Biochemist: One serine on the target, near the end of a helix, has the N-terminus, CDR1 and CDR3 of a nanobody all converging on it. The target is a transcriptional regulator from Micrococcales, possibly just one domain of it.

Target sequence: MPELAVNEVLHAPVRLNIMAALASIGPGDRISYSRLQEVLEVTSGNLTSHLRKLEEAGYIHQEKRFVKRSPVTEVRLSKRGLREFDSYIEQLRGFLDGVDECRTQTSGHPHDARTR

Starting nanobody: QVQLVETGGGLVQTGGSLRLSCKASGRTPYIAAMGWFRQAPGKERDFVAKIKASSGTTTYADSVKGRFTISRDNASNMVYLLMNNLKPEDTAVYYCAAFVNPLALSNEAKKYLYWGQGTQVTVSS

Predicted starting complex, target first:
Amino acid sequence: MPELAVNEVLHAPVRLNIMAALASIGPGDRISYSRLQEVLEVTSGNLTSHLRKLEEAGYIHQEKRFVKRSPVTEVRLSKRGLREFDSYIEQLRGFLDGVDECRTQTSGHPHDARTR
Amino acid sequence: QVQLVETGGGLVQTGGSLRLSCKASGRTPYIAAMGWFRQAPGKERDFVAKIKASSGTTTYADSVKGRFTISRDNASNMVYLLMNNLKPEDTAVYYCAAFVNPLALSNEAKKYLYWGQGTQVTVSS
């Protein structure tokens, strides 16, 4: 029965941040590996490992190019990756809305706290 | 992509006030924070203030704390910088910027993915 079904690929903090950055860009555009590393404040080994996992899941594409004789890896979101990210965020939002409803009913001014 | 457009710059006397506005458009649900930076001639972009999209938590550079106020209107995707008690050293091009990493907020300009074109603020003696 329905419990929060967590997308384990997206549930990692670093991978969530990668996908958030890529989702802000959109599936039609690219960002360089070095720019993404700078924005996310991660080590190159850590970023490379997480990008591989996202690519294996089909959520991103990595393409190697040369710019001014230097190798540049570019990263972009796949259409499937965008759908899965938006679905994951929607599930989280639904969970958080349920928590807020519970807090509103139980965590308002506790009327009985003064009489206890 | 996210687009940012600043308005509200201009010339003002020392001690005066000015309000800058920044309109965000495009893929705005994916922004984690918005902020303001400023750049005087020959200098790097310096952090001024930021506001977190989820909580509204504000952070200010020491040089503007108590004089500047950042605020956000979520319904219109607007961020404002109210600048009071302006000084000549506040003269700069002011840039709106957007940060997308929800887990690690930063005051470093290079960490902000999106930027406006800037608006000039000149404070005369």
């Amino acid at each position: 029965m329905p419990e929060l079904a967590v997308n384990e690929v997206l549930h990692a903090p670093v991978r969530l941040n990668i996908m958030a950055a890529l989702a802000s860009i959109g599936p039609g555009d690219r960002i360089s590996y070095s720019r993404l590393q700078e924005v996310l404040e991660v080590t190159s080994g850590n970023l490379t490992s997480h990008l591989r996992k996202l690519e294996e899941a089909g959520y991103i594409h990595q393409e190697k190019r040369f710019v001014k004789r230097s190798p540049v890896t570019e990263v972009r979101l796949s259409k499937r990756g965008l759908r899965e990210f938006d679905s994951y965020i929607e599930q989280l939002r639904g969970f958080l809305d349920g928590v807020d409803e519970c807090r509103t009913q139980t965590s308002g001014h506790p009327h009985d706290a003064r009489t206890r | 992509q996210v687009q940012l457009v600043e308005t509200g710059g201009g010339l003002v006397q020392t001690g005066g006030s000015l309000r800058l506005s920044c309109k965000a458009s495009g893929r705005t649900p994916y922004i984690a924070a918005m902020g303001w930076f400023r750049q005087a001639p020959g200098k790097e972009r310096d952090f001024v203030a930021k506001i977190k999209a989820s909580s509204g938590t504000t952070t200010y550079a020491d040089s503007v704390k108590g004089r500047f106020t950042i605020s956000r209107d979520n319904a219109s995707n607007m961020v404002y910088l109210l600048m009071n008690n302006l000084k000549p050293e506040d003269t700069a091009v002011y840039y709106c910027a957007a940060f997308v990493n929800p887990l690690a907020l930063s005051n470093e300009a290079k960490k902000y993915l999106y930027w406006g074109q800037g608006t000039q603020v000149t404070v005369s003696s």

How should I read the comparisons?

Structural biologist: The structures are computed rather than measured, so every effect on binding is a prediction. Numbering runs sequentially along each chain, with no antibody scheme, which makes your serine S24. Each variant is compared with the parent sequence, the best design up to that point.

Biochemist: What does N101R do in the binder's CDR3?

Structural biologist: It brings a large predicted loss. N101 hydrogen-bonds to the target's N17 and rests against L40, while the arginine variant has no reliable placement. A long, charged side chain probably cannot fit where the compact amide does.

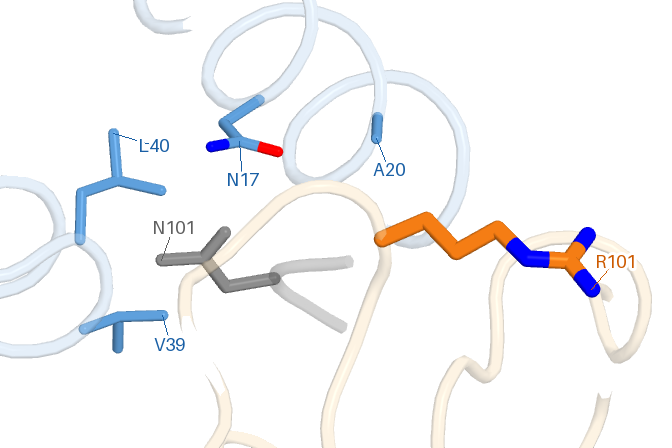
N101R overlaid on the parent's pose near N17, A20, V39 and L40, with the old side chain gray, the new one orange and target residues blue. Here and below, any dashes link polar atoms that lie close in one sampled model; some don't hold up in repeat predictions, and the text doesn't count them.

Biochemist: And K110G, further along that loop?

Structural biologist: It ranks worse. K110 lies against the target's E38 and makes a backbone hydrogen bond to R35. With glycine the binding mode is uncertain, perhaps because it removes that packing and loosens the loop.

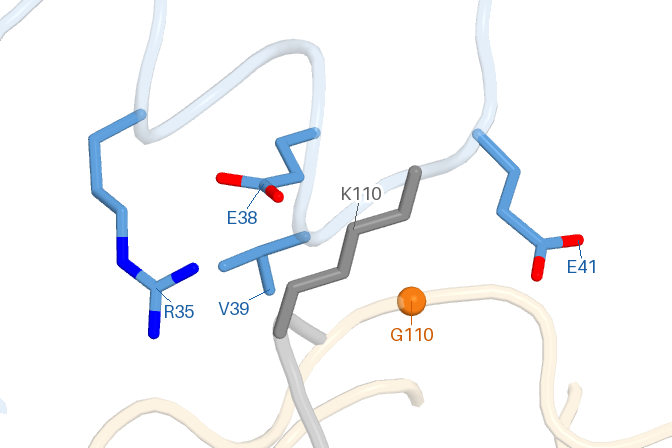
K110G overlaid on the parent's pose, with target R35, E38, V39 and E41.

Biochemist: What about R27M in CDR1?

Structural biologist: That variant is far inferior by the score. R27 hydrogen-bonds to the target backbone at A23 and covers S24 and G26. Methionine is long but cannot donate that bond, which may be why no convincing complex emerges.

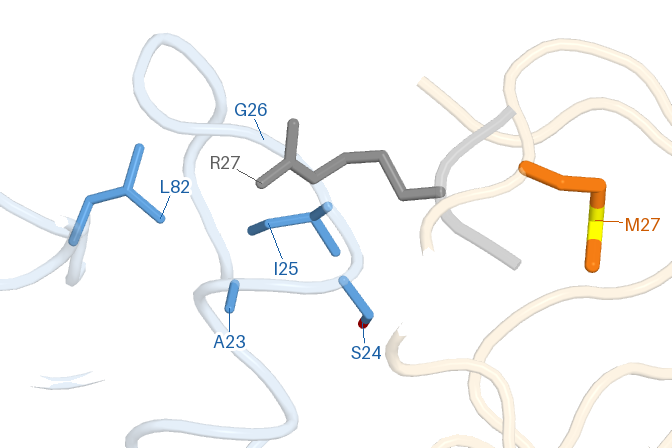
R27M beside target A23, S24, I25, G26 and L82.

Biochemist: How does R27K compare?

Structural biologist: It also ranks far worse, with no dependable pose. Lysine keeps the positive charge, so charge alone seems insufficient. The reach and flat shape of arginine's guanidinium group may be what suits the A23 carbonyl.

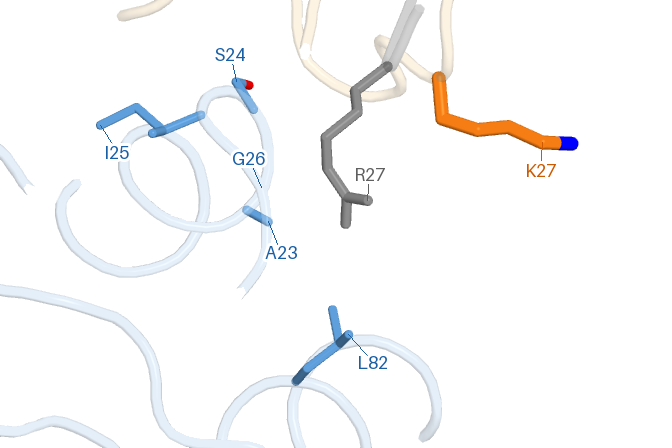
R27K with target residues A23 through G26 and L82.

Biochemist: What happens with V100Y in CDR3?

Structural biologist: The predicted loss is large. V100 sits against the target's A21 and S24, small residues that let the binder come close to the helix. A tyrosine ring plausibly crowds that approach, though the variant's placement is too uncertain to show it.

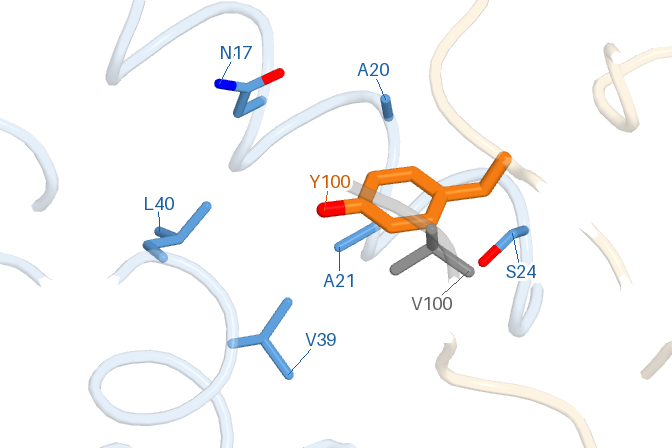
V100Y among target N17, A20, A21, S24, V39 and L40.

Biochemist: And L113N, toward the end of CDR3?

Structural biologist: It ranks far worse. L113 makes a hydrophobic contact with the target's I25. Asparagine is shorter and polar, presumably a poor partner for isoleucine, and the variant finds no clear docking position.

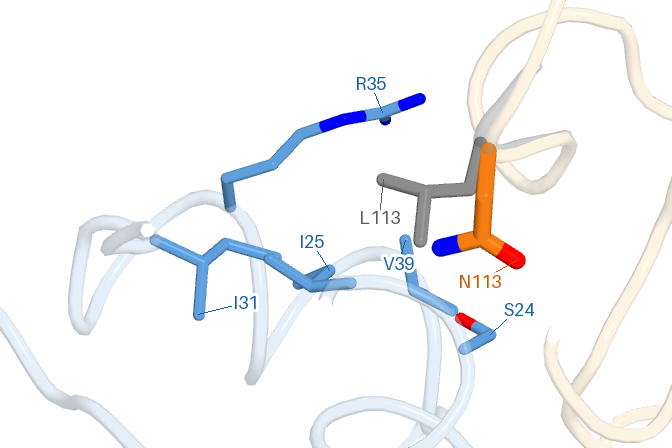
L113N overlaid on the parent's pose near target S24, I25, I31, R35 and V39.

Biochemist: How does Y30R in CDR1 fare?

Structural biologist: By the score it is far inferior. Y30 lies on the target's A23, S24 and F85 and hydrogen-bonds to D86. Arginine could in principle pair with D86, but the complex becomes doubtful, suggesting that the ring's packing matters.

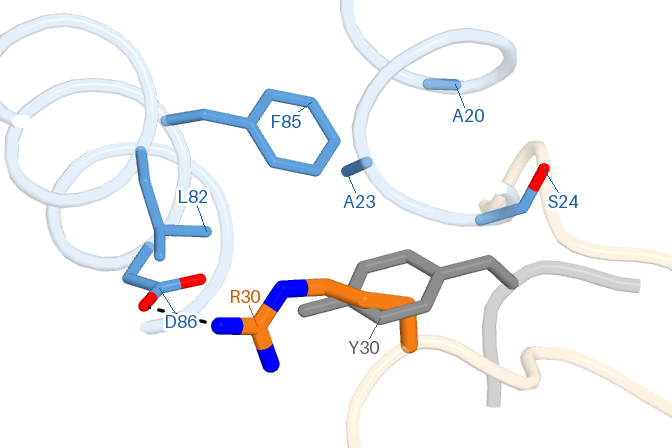
Y30R facing target A20, A23, S24, L82, F85 and D86.

Biochemist: What about V100D?

Structural biologist: Another large predicted loss, without a trustworthy pose. Aspartate is near valine in size, but burying its charge against the target's A21 and S24 is probably costly. Together with tyrosine, it suggests the position needs something both small and nonpolar.

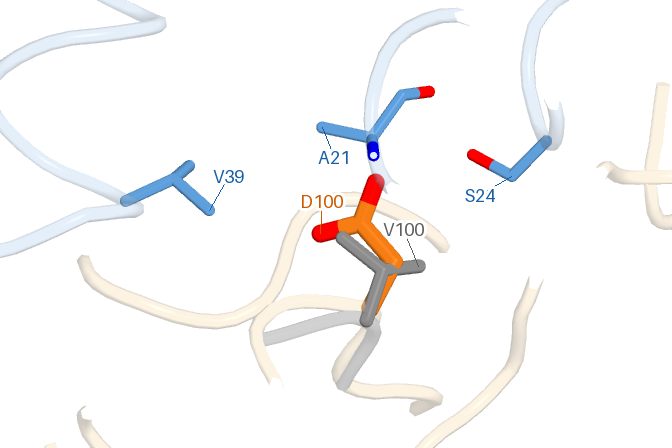
V100D overlaid on the parent's pose, with target A21, S24 and V39.

Biochemist: What does R27I give?

Structural biologist: It ranks far worse, and its orientation on the target is unresolved. Isoleucine is shorter than arginine and has no side-chain donor for the target's A23 backbone. Hydrophobic bulk apparently does not compensate.

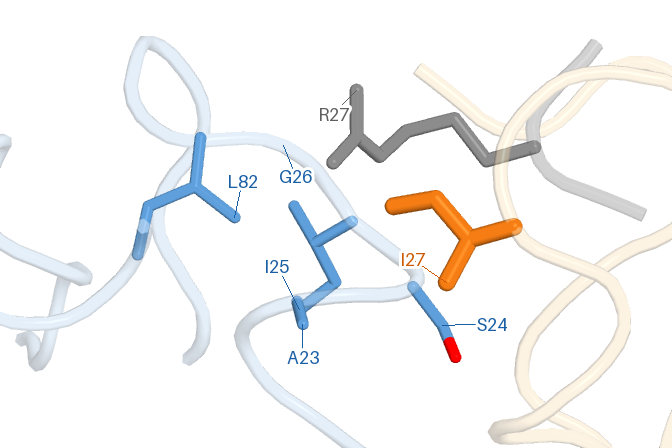
R27I near target A23, S24, I25, G26 and L82.

Biochemist: And K110H?

Structural biologist: The result is a large predicted loss, again with no settled pose. Histidine is shorter, stiffer and mostly neutral. Like glycine, it lacks the long, positive side chain that likely suits the acidic surface around the target's E38.

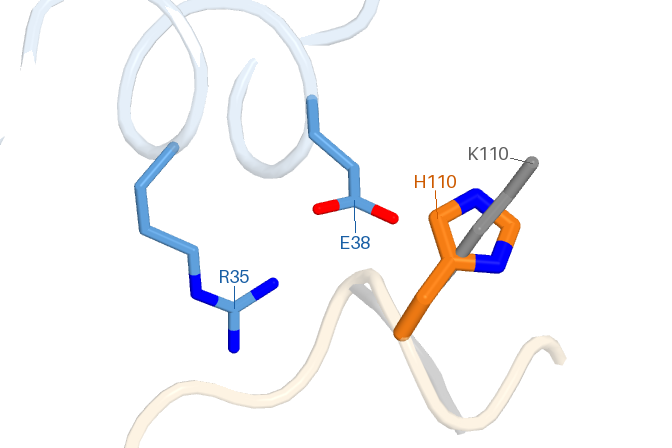
K110H overlaid on the parent's pose beside target R35 and E38.

Biochemist: What is the effect of R27G?

Structural biologist: It is far inferior by the score and cannot be placed with confidence. Glycine leaves no side chain to bond with the target's A23 or cover S24 and G26. With methionine, lysine and isoleucine also losing, the requirement looks specific to arginine.

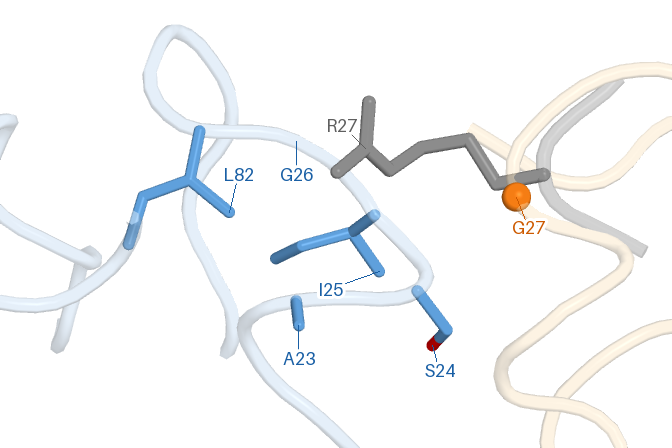
R27G alongside target A23 through G26 and L82.

Biochemist: What about L105Q in CDR3?

Structural biologist: It brings a large predicted gain and enters the parent sequence. Neither leucine nor glutamine touches the target consistently, but contacts shift elsewhere. The binder's V100 picks up A20, K110 picks up E41, and L103 trades its packing on P13 and N17 for L16. Q1 loses a backbone hydrogen bond with S24. These shifts do not clearly explain the gain, though a polar side chain may favor a better loop conformation.

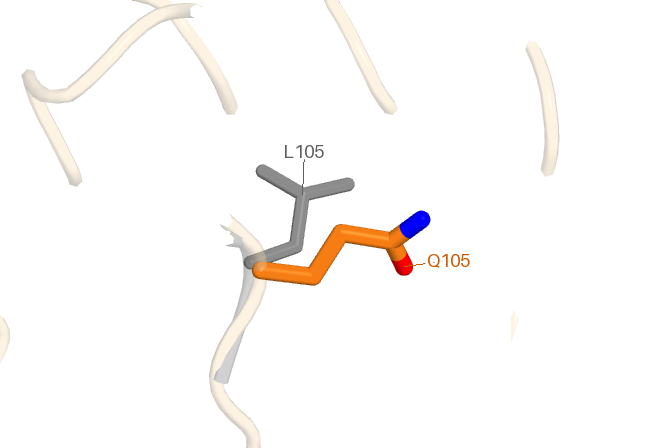
L105Q with the old binder overlaid on the new pose and no target residue close enough to draw.

Biochemist: On that parent, what does Y112K do?

Structural biologist: It ranks far worse, leaving the binding mode undefined. Y112 only grazes the target's R35, so direct contact explains little. The ring may support the shape of CDR3, or lysine may be unwelcome near a positive arginine.

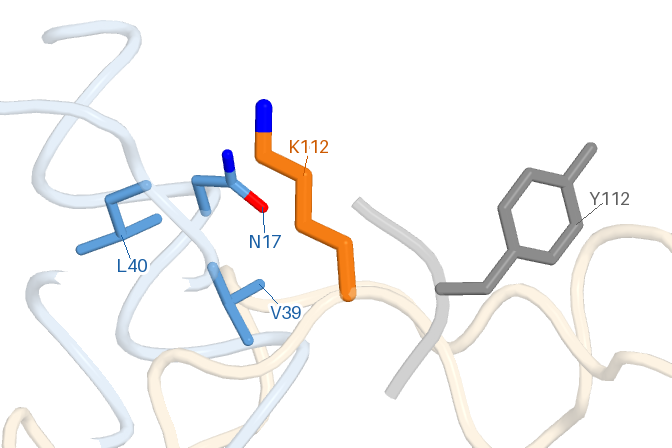
Y112K overlaid on the parent's pose, with target N17, V39 and L40.

Biochemist: And P29K in CDR1?

Structural biologist: It is superior by the score, so the parent becomes L105Q+P29K. Proline has no steady target contact, whereas lysine just brushes the target's D86. The binder's Q1 regains its backbone bond with S24, P102 meets A20 and L103 returns to P13. Meanwhile V100 leaves A20, and K110 loses its packing and salt bridge with E41. Weak attraction to D86 or a freer backbone could contribute, but the cause is unclear.

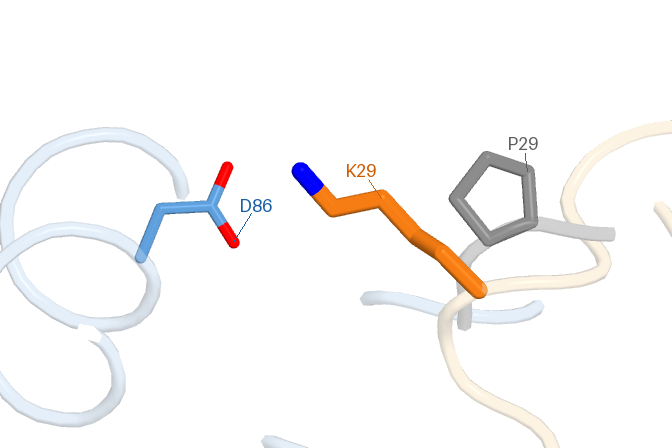
P29K near target D86.

Biochemist: How does A104V in CDR3 turn out?

Structural biologist: It ranks worse. Neither side chain holds a contact with the target, but the neighboring L103 loses its backbone hydrogen bond to the target's N17. Branched valine may nudge the loop out of position.

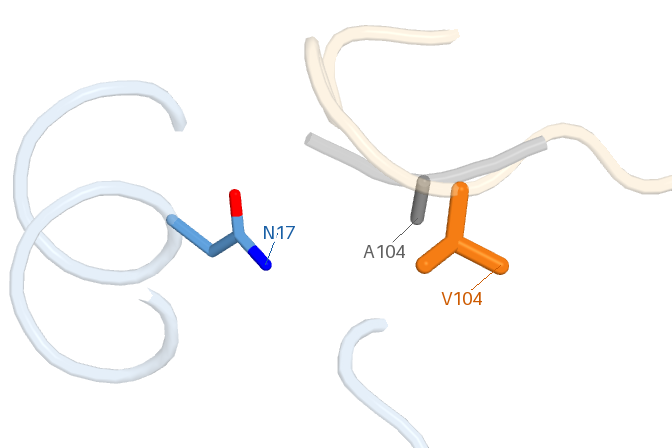
A104V shown with target N17.

Biochemist: What about K111I?

Structural biologist: That is a predicted loss. K111 packs against the target's V39 and E41 and forms a salt bridge with E41. Isoleucine keeps only the packing on E41. The binder's P102 also leaves A20, and L103 loses its backbone bond to N17, so the missing charge pair is probably only part of the cost.

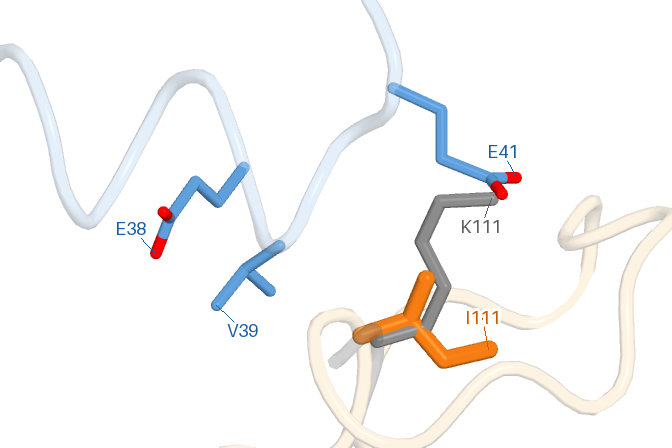
K111I beside target E38, V39 and E41.

Biochemist: And L113F?

Structural biologist: It is far inferior by the score. In this parent, leucine touches the target's I25 and V39, and phenylalanine keeps both while adding A21 and I31. The contacts therefore do not explain the loss, though the rigid ring may strain the fit. Given the asparagine result too, leucine seems to offer both suitable size and suitable chemistry.

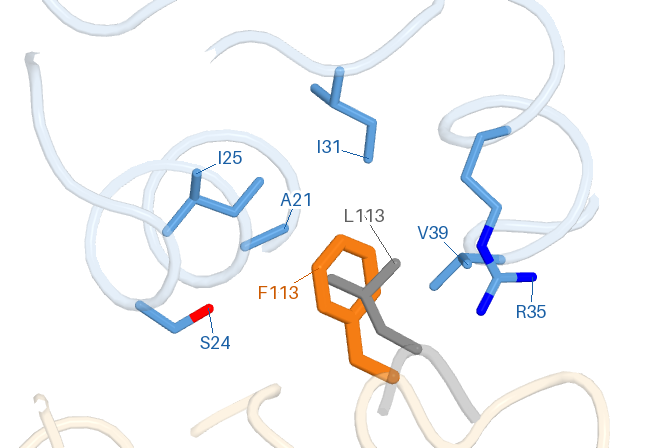
L113F among target A21, S24, I25, I31, R35 and V39.

Biochemist: What does P102I do in CDR3?

Structural biologist: It ranks better and is carried forward. Proline rests on the target's N17 and A20, while isoleucine packs on L16 and N17 and makes a backbone hydrogen bond to N17. The binder's N101 gains a bond to the L40 backbone, although L103 loses its own to N17 and K111 leaves V39. Isoleucine supplies the backbone NH that proline lacks, plus a hydrophobic partner for L16, and either could help.

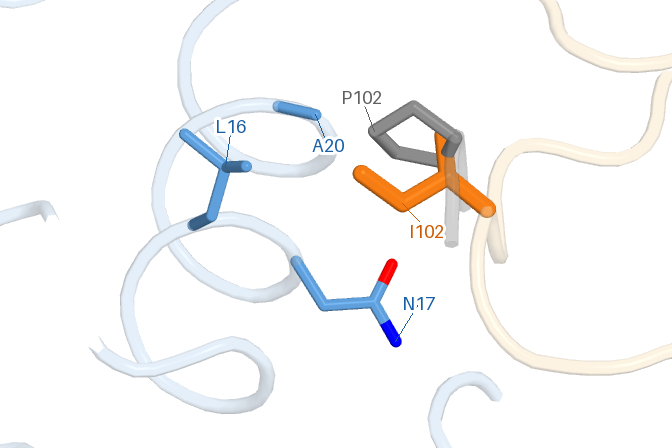
P102I against target L16, N17 and A20.

Biochemist: Which design is best overall?

Structural biologist: P29K+P102I+L105Q, which ranks far better than the start and has a confidently predicted interface.

Final sequence: QVQLVETGGGLVQTGGSLRLSCKASGRTKYIAAMGWFRQAPGKERDFVAKIKASSGTTTYADSVKGRFTISRDNASNMVYLLMNNLKPEDTAVYYCAAFVNILAQSNEAKKYLYWGQGTQVTVSS

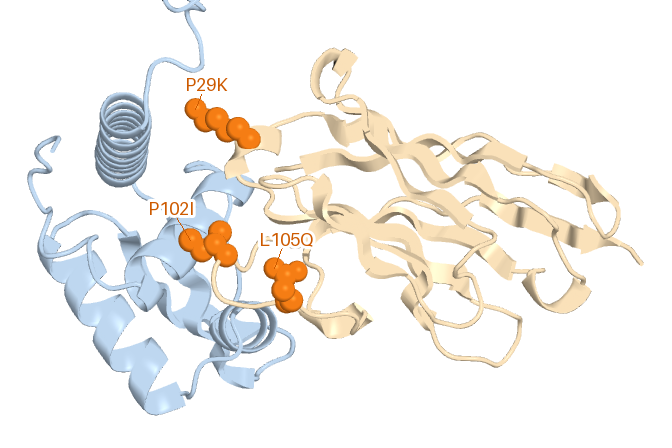
The final complex, with the target pale blue, the binder pale orange and the side chains that differ from the start as orange spheres.

Biochemist: So what does this target want from a binder?

Structural biologist: Around the target's A23 to G26, the predictions favor arginine at binder position 27 for backbone hydrogen bonding, and tyrosine at 30 to reach F85 and D86. The binder's Q1 and Y114 also bond to S24 and I25, though no substitution tests them.

Along the target helix from P13 to A21, they favor a small nonpolar residue at binder position 100, a compact amide at 101 and isoleucine at 102, with the untested L103 adding packing. Leucine at 113 suits the target's I25 and V39, and lysines at 110 and 111 suit its acidic E38 and E41. Where direct contact is light or absent, the preferences are lysine at 29, alanine at 104, glutamine at 105 and tyrosine at 112.

The predictions argue against replacing the binder's R27, even with lysine, against bulk or charge at 100, arginine at 30 or 101, and removing the positive charge at 110 or 111. At 113, avoid both a short polar side chain and an aromatic ring, even one that touches more of the target.